# Reading the NosL accessory protein surface, one substitution at a time

The surface to picture here belongs to NosL, the nitrous oxide reductase accessory protein from Undibacterium. The binder, a 69-residue minibinder, lays two helices across a patch that mixes greasy side chains, acidic groups and exposed loop backbone.

Target, NosL: MKFKKKEVFGSYILAAFALTGVLSLSACDEDKAARQAAAKEITEKEICSLDGMTLADYPGPKAQIKYEGEKEVSFFCDTIEFFHAVLAPEQVRKIESMYVQDMGKANWDNPREYWMDPSNGYYVVDSKRQGSMGPTIASFSQEADAKKYMSEWGGKLLRFKEINKGMVDLSGGALHDEKM

Binder, starting design: EKEKEKKLEKLEEKERLLDTLPLLRRKMRYYKEQIEKAKAGGGNSKKAKKKYEEFKERYREVKEEAEAL

Structure prediction before any mutation:
């Protein structure tokens, strides 16, 4: 496959140079790339932002958000927690970058690596596989991996924009906790 | 000016802590259910019990911290 890579490399590196001067405001990816911080890899030390637990002690898909003006990445033990945070309308911090894990590639019981842009993801809700707090939202970069997961665990396939606040609303427990 | 920034930061921190309480209750409920399922199925409940107690303690800590702000 030698000429395939050579043709792509040779022909369109120069074309990127030609695009710099014209209709590039909406097509310029430099602003997008400049706003994305690289994903931070999980070690044994990371603490989940919402529950304060050690992230590495829990199974299932993880997420992270880098907020503008903050030095540290906020980690989430579960994608339900991530979507709860992202869909909250009253947050005052701007998001520089966010990632979820691709569970088509990551190990479910000890998930590491494989961070992906959440907006491009395939998500399975209502599946039988257990995450950090029971039912979770499994995240995948490839539709085929999501469908393979569903054949084993069930659930419903959604895209990022189809996940709504009601699916990740945690307030019901607080409203009914009379002992507190 | 600087006082206004500090007041806003404390309010935001308090709200984040208070928003954590429903999540911690849900996790406590889940692991309490896992304890019961393990007992009913004849399985080992030690891991689920440990996680339940950790979330219960975290709930207490977060509630106290939020009340102090």
């Amino acid at each position: 496959m030698k000429f395939k890579k050579k043709e792509v490399f040779g022909s369109y590196i120069l074309a990127a140079f030609a695009l710099t001067g014209v209709l590039s405001l909406s097509a310029c990816d430099e602003d997008k790339a400049a706003r994305q911080a690289a994903a931070k890899e999980i070690t044994e030390k990371e603490i989940c932002s919402l529950d304060g637990m050690t992230l590495a002690d829990y199974p299932g898909p993880k997420a992270q958000i880098k907020y503008e003006g903050e030095k540290e990445v906020s980690f989430f033990c579960d994608t339900i927690e991530f979507f709860h945070a992202v869909l909250a309308p009253e947050q005052v911090r701007k998001i520089e970058s966010m990632y979820v894990q691709d569970m088509g590639k990551a190990n479910w019981d000890n998930p590491r690596e494989y961070w992906m842009d959440p907006s491009n993801g395939y998500y399975v809700v209502d599946s039988k596989r257990q995450g950090s707090m029971g039912p979770t939202i499994a995240s995948f970069s490839q539709e085929a991996d999501a469908k393979k997961y569903m054949s084993e665990w069930g659930g419903k396939l959604l895209r990022f924009k189809e996940i709504n606040k009601g699916m990740v609303d945690l307030s019901g427990g607080a409203l009914h906790d009379e002992k507190m | 000016e600087k006082e206004k920034e500090k007041k806003l930061e404390k309010l935001e921190e308090k709200e984040r802590l208070l928003d954590t309480l429903p999540l911690l209750r849900r996790k406590m409920r889940y692991y309490k259910e896992q304890i019961e399922k393990a007992k009913a199925g004849g399985g080992n409940s030690k891991k689920a019990k440990k996680k339940y107690e950790e979330f219960k303690e975290r709930y207490r800590e977060v509630k106290e911290e939020a009340e102090a702000l």

On the target, L50, M133 and L170 supply the greasy part, D51 and E81 the negative charge, and M53 and Y58 a second contact area. In the starting model, helix 1 of the binder covered the first two groups with L23, L24 and K27, and reached the 130s loop with Y30 and Y31. Helix 2 covered M53 and Y58 with K51, F55 and R58. All of this, structures and effects alike, was calculated from modelled interfaces; nothing was measured at the bench. Each design below is compared with the current lead, meaning the best one so far.

## The R93 edge and the outer side of helix 2

The first design carried R to W at position 16, on helix 1. The binder bearing it was predicted to engage the target less tightly than the starting design did, so the start stayed in place. R16 had sat near the target's R93, two positive charges side by side. W16 removed that clash of charge, but the model could not settle on a position for it. My inference is that the like charge was not costing much, or that a bulky aromatic ring is poorly accommodated here.

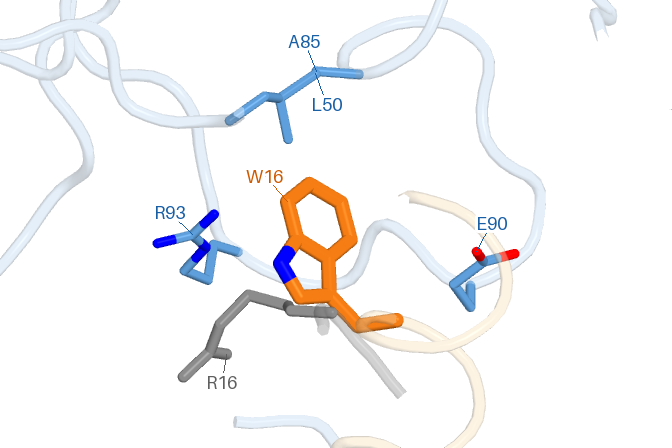
R16W in close-up, with target residues L50, A85, E90 and R93 (old side chain gray, new one orange, target blue). The close-ups each come from a single predicted structure, whose polar contacts are dashed; the description keeps to bonds found in a majority of the models.

Next came K to R at position 63, on helix 2. In this model it appeared to leave the binder no better or worse at binding, and the lead was unchanged. Neither K63 nor R63 held a steady contact with the target, and the positive charge was kept, which probably explains the tie. Elsewhere, the binder's R25 lost its packing against D177 of the target.

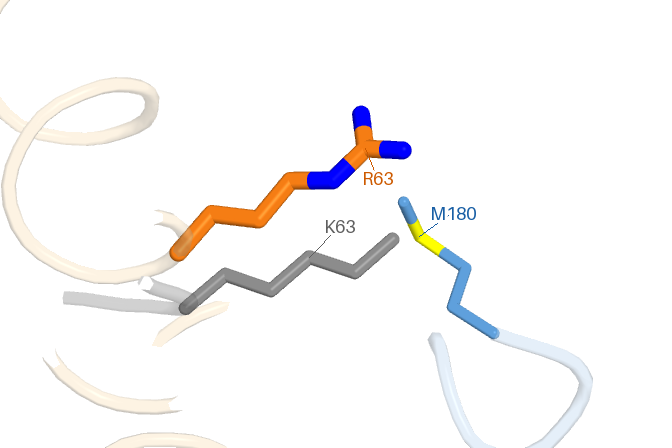
K63R in close-up, with target residue M180.

## Position 26, beside M133

The following design combined two substitutions, R to I at position 26 and Y to H at position 59. Predicted binding was sharply reduced, and the lead stayed as it was. R26, on helix 1, had lain against the target's M133; Y59, on helix 2, had only grazed D177. Neither replacement settled into a dependable position in the model. With both changed at once, the loss can't be pinned on either.

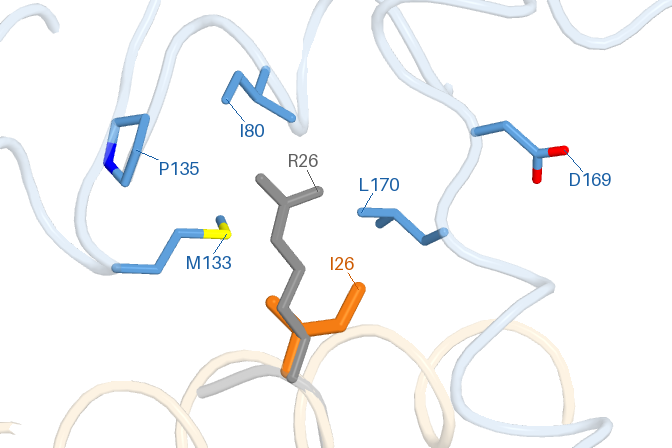
R26I in close-up, the variant laid onto the earlier design's pose, with target residues I80, M133, P135, D169 and L170.

R to S at position 26 was then tried alone. Its predicted status was affinity diminished versus the current lead, which again held. The arginine's contact with M133 was gone, and the small S26 had no reliable placement. The lost contact may matter, but the model offers no clear replacement pose to judge by.

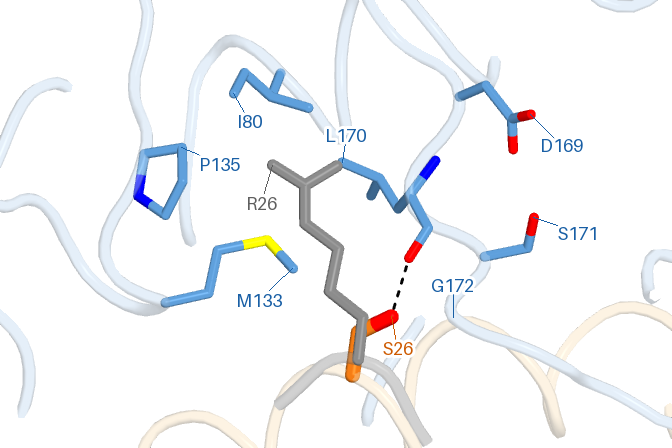
R26S in close-up, with target residues I80, M133, P135, D169, L170, S171 and G172.

The same position was also given R to F. The computed outcome for engagement was a large loss, and the lead did not change. One might expect an aromatic ring to suit a methionine neighbor, yet F26 found no trustworthy position either. The contacts don't say why this was so much worse; they show only that greasy bulk was no substitute for the arginine.

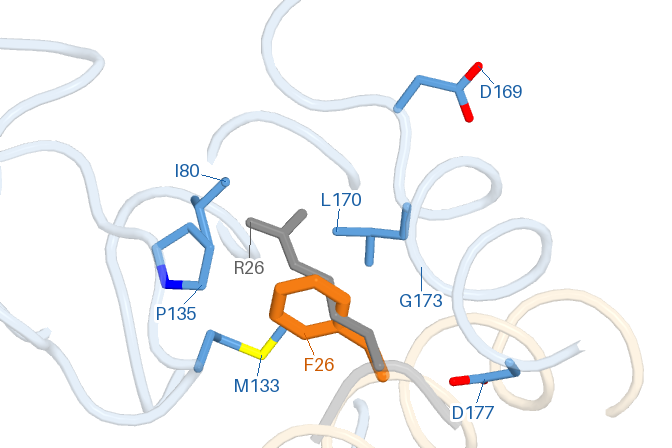
R26F in close-up, with target residues I80, M133, P135, D169, L170, G173 and D177.

## Around M53 and the D177 side

On helix 2, the next substitution was E to D at position 54. Its predicted effect on binding was positive, so this design became the current lead. E54 had only brushed the target's M53 and Y58, whereas D54 packed against M53. The charge is the same and the side chain one carbon shorter, so a better fit beside M53 is the likely reason. R25 again lost its packing on D177, without spoiling the predicted gain.

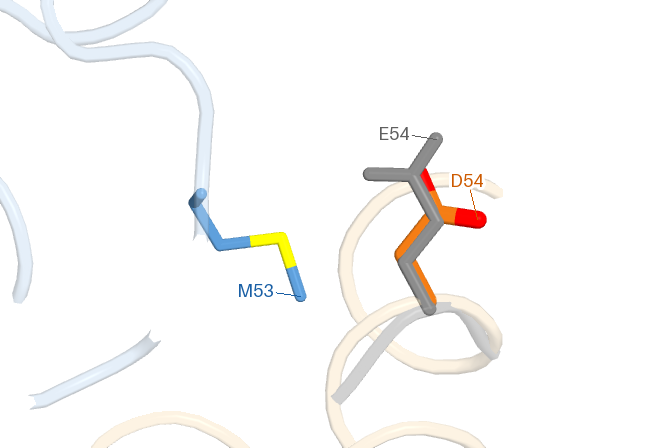
E54D in close-up, the old binder laid onto the new pose, with target residue M53.

Then came R to K at position 25, on helix 1. The binder bearing it was predicted to engage the target as tightly as the lead, which was kept. In this lead R25 no longer held a steady contact, and K25 didn't gain one. Swapping one positive side chain for another where nothing is being gripped would be expected to change little.

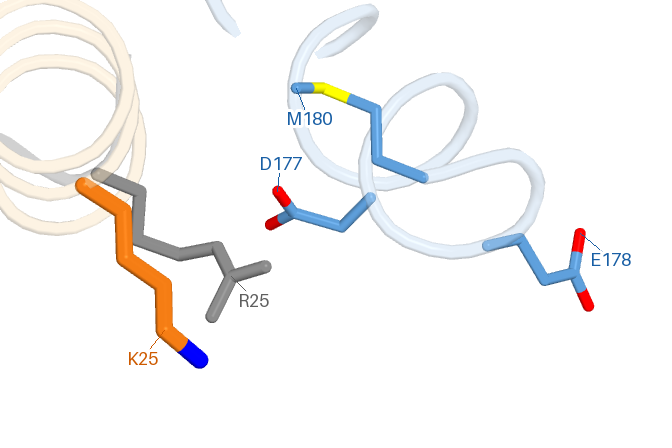
R25K in close-up, with target residues D177, E178 and M180.

## Helix 1 between L170 and H84

Two substitutions arrived together here, L to E at position 18 and P to R at position 22. In this model they appeared to leave the binder better at binding the target, and the pair was carried forward. Position 18 had no steady target contact before or after. P22 had packed on the target's L170 and S171, while R22 kept only L170. The listed contacts therefore don't explain the predicted gain, and it can't be divided between the two.

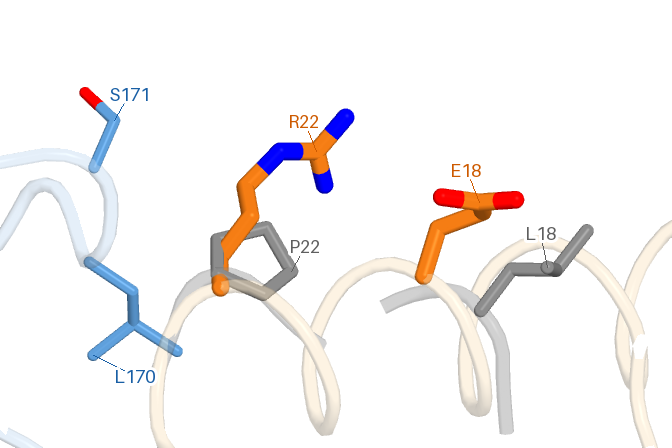
P22R and L18E in close-up, with target residues L170 and S171.

One helical step away, the next design had D to F at position 19. Predicted binding improved, by a wide margin, and this became the new lead. D19 had hydrogen-bonded to H84 but sat close to E90, where two negative charges face each other. F19 gave up that hydrogen bond and packed against L50, E81, H84, D169 and L170. The plausible reason is that a large greasy ring suits the L50 and L170 part of the surface better than an acid does. The binder's E12 also gained packing on E90 and Q91 and a hydrogen bond to the backbone of V92, while R58 lost its bond to the backbone of D51.

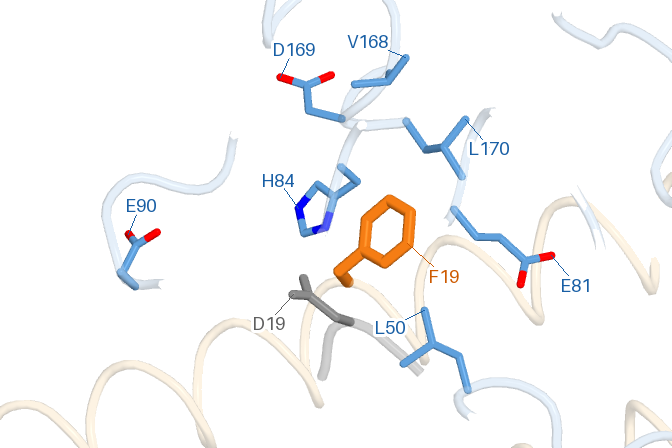
D19F in close-up, with target residues L50, E81, H84, E90, V168, D169 and L170.

## The L50 and M133 pocket and the helix faces around it

K to E at position 49, on helix 2, reversed a charge. Predicted status: affinity retained from the current lead, which stayed. Neither side chain held a steady target contact, so even a change of sign had little to act on. R22 did pick up a salt bridge with the target's D169, but no overall gain was predicted.

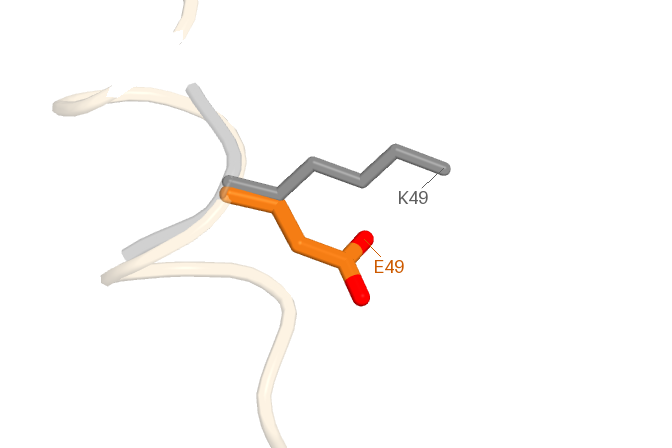
K49E in close-up, with no target residue close enough to be drawn.

Inside the pocket, the substitution was L to V at position 23. The modelled outcome for engagement was a loss, and the lead was kept. L23 had touched L50, E81, M133 and L170; V23 kept only E81. Both are greasy, so the shorter side chain's failure to fill the space is the natural inference. R25 regained packing on D177, which evidently did not make up for it.

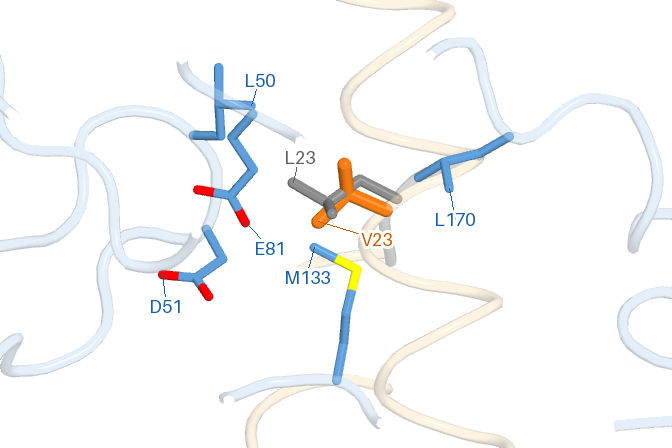
L23V in close-up, with target residues L50, D51, E81, M133 and L170.

Back on helix 2, K to R at position 50 had a predicted effect on binding that was neutral, and the lead was retained. There was no steady contact with the target before or after, and the charge was the same.

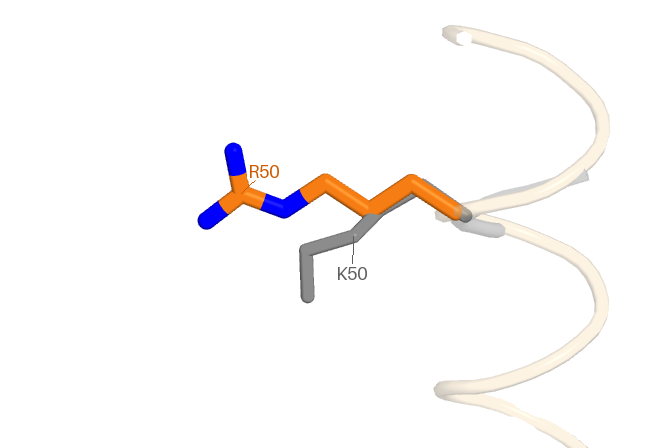
K50R in close-up, with no target residue close enough to be drawn.

L to E at position 11, on helix 1, gave a binder predicted to engage the target as tightly as the lead, which stayed. Both side chains only grazed E90. That slight contact probably explains why adding a negative charge near an acid cost nothing visible. Y31 gained packing on S132.

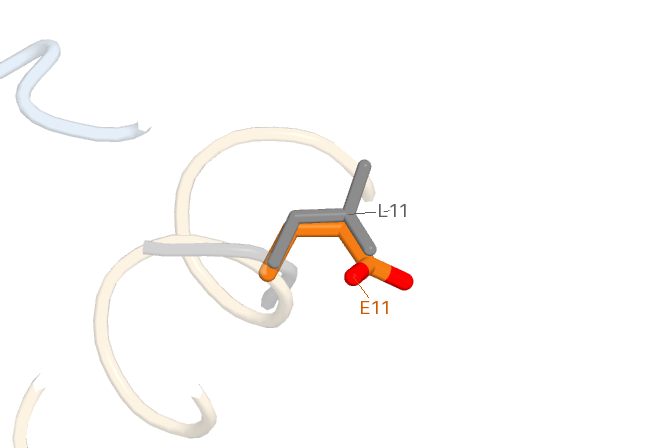
L11E in close-up, with no target residue close enough to be drawn.

## The E90 to R93 loop and the 130s loop

The next design paired E to I at position 12 with K to L at position 51. In this model the two appeared to leave the binder worse at binding, so the lead held. E12 had made a salt bridge with R93, a hydrogen bond to the backbone of V92, and packing on E90, Q91 and V92; I12 kept only the V92 packing. K51 had hydrogen-bonded to the backbone of D57, and L51 kept just its packing on Y58. K47 took up a bond to the D57 backbone, but R16 lost L50 and F19 lost E81. Greasy side chains can't replace those polar bonds, though the predicted loss can't be assigned to one position.

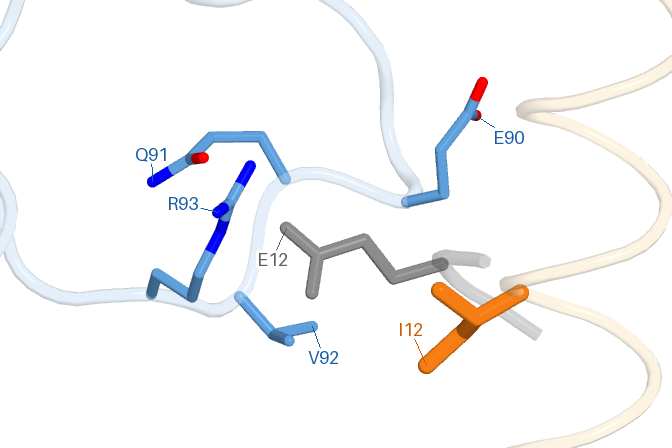
E12I in close-up, with target residues E90, Q91, V92 and R93.

Position 26 came up again, now as R to N in the newer lead. Predicted binding was unchanged, tentatively, and the lead stayed. N26 gave up M133 and merely grazed L170. So losing the M133 contact need not be costly, at least in this background; the contacts don't show why N fared better than S had in the earlier one.

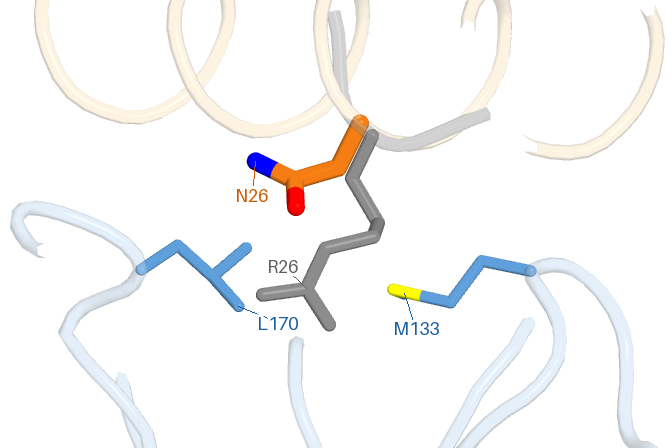
R26N in close-up, with target residues M133 and L170.

Y to K at position 30 was then combined with K to R at position 50. Predicted status: affinity diminished versus the current lead, which was kept. Y30 had packed on M133 and G134. K30 still touched M133 and hydrogen-bonded to the backbone of G131 and S132, but Y31 lost its own bond to the S132 backbone. Since K50R alone had been neutral in this same lead, Y30K is the likely source of the loss, perhaps because lysine lacks the flat aromatic surface.

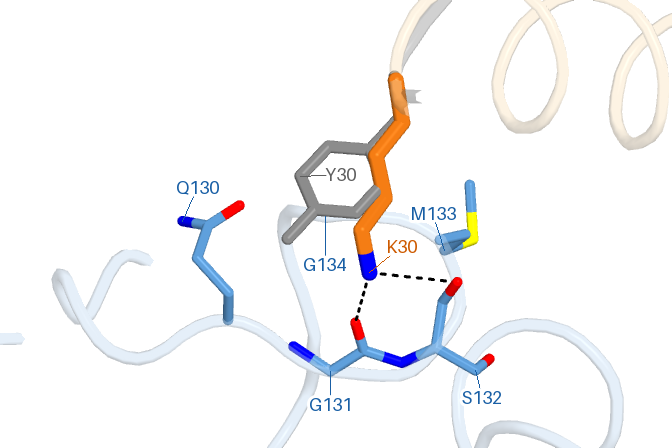
Y30K in close-up, with target residues Q130, G131, S132, M133 and G134.

That was the last design, so the overall best is the one that gained D19F, on top of E54D, L18E and P22R. It was predicted to bind far better than the start.

Binder, final design: EKEKEKKLEKLEEKERLEFTLRLLRRKMRYYKEQIEKAKAGGGNSKKAKKKYEDFKERYREVKEEAEAL

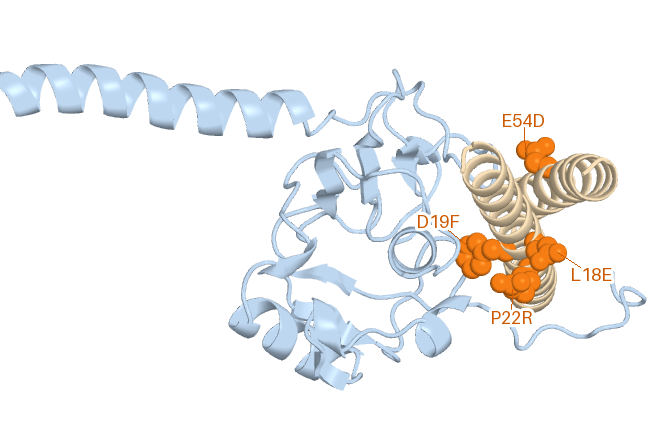
The whole final complex, target pale blue and binder pale orange, with the side chains that differ from the start as orange spheres.

## What this surface asks of a binder

The predictions favor a greasy core on helix 1. Position 19 wants a large aromatic side chain against L50, H84 and L170, and position 23 wants leucine rather than the shorter valine. Position 30 favors tyrosine over lysine beside M133 and G134.

Around that core, polar groups seem worth keeping: E12 facing R93 and the V92 backbone, and K51 facing the D57 backbone, though those two were only tested together. K27, never varied, pairs with D51 and E81. On helix 2, aspartate at 54 is favored over glutamate beside M53. Arginine at 22 and glutamate at 18 came as a pair, so their separate worth is unknown.

What to avoid is an acid at 19 near E90, tryptophan at 16, and phenylalanine or serine at 26. Isoleucine at 26 is doubtful, having been tested only alongside Y59H, while asparagine was tolerated in the later lead. Positions 11, 25, 49, 50 and 63 look permissive for the changes tried, and contact between R25 and D177 came and went without tracking predicted binding.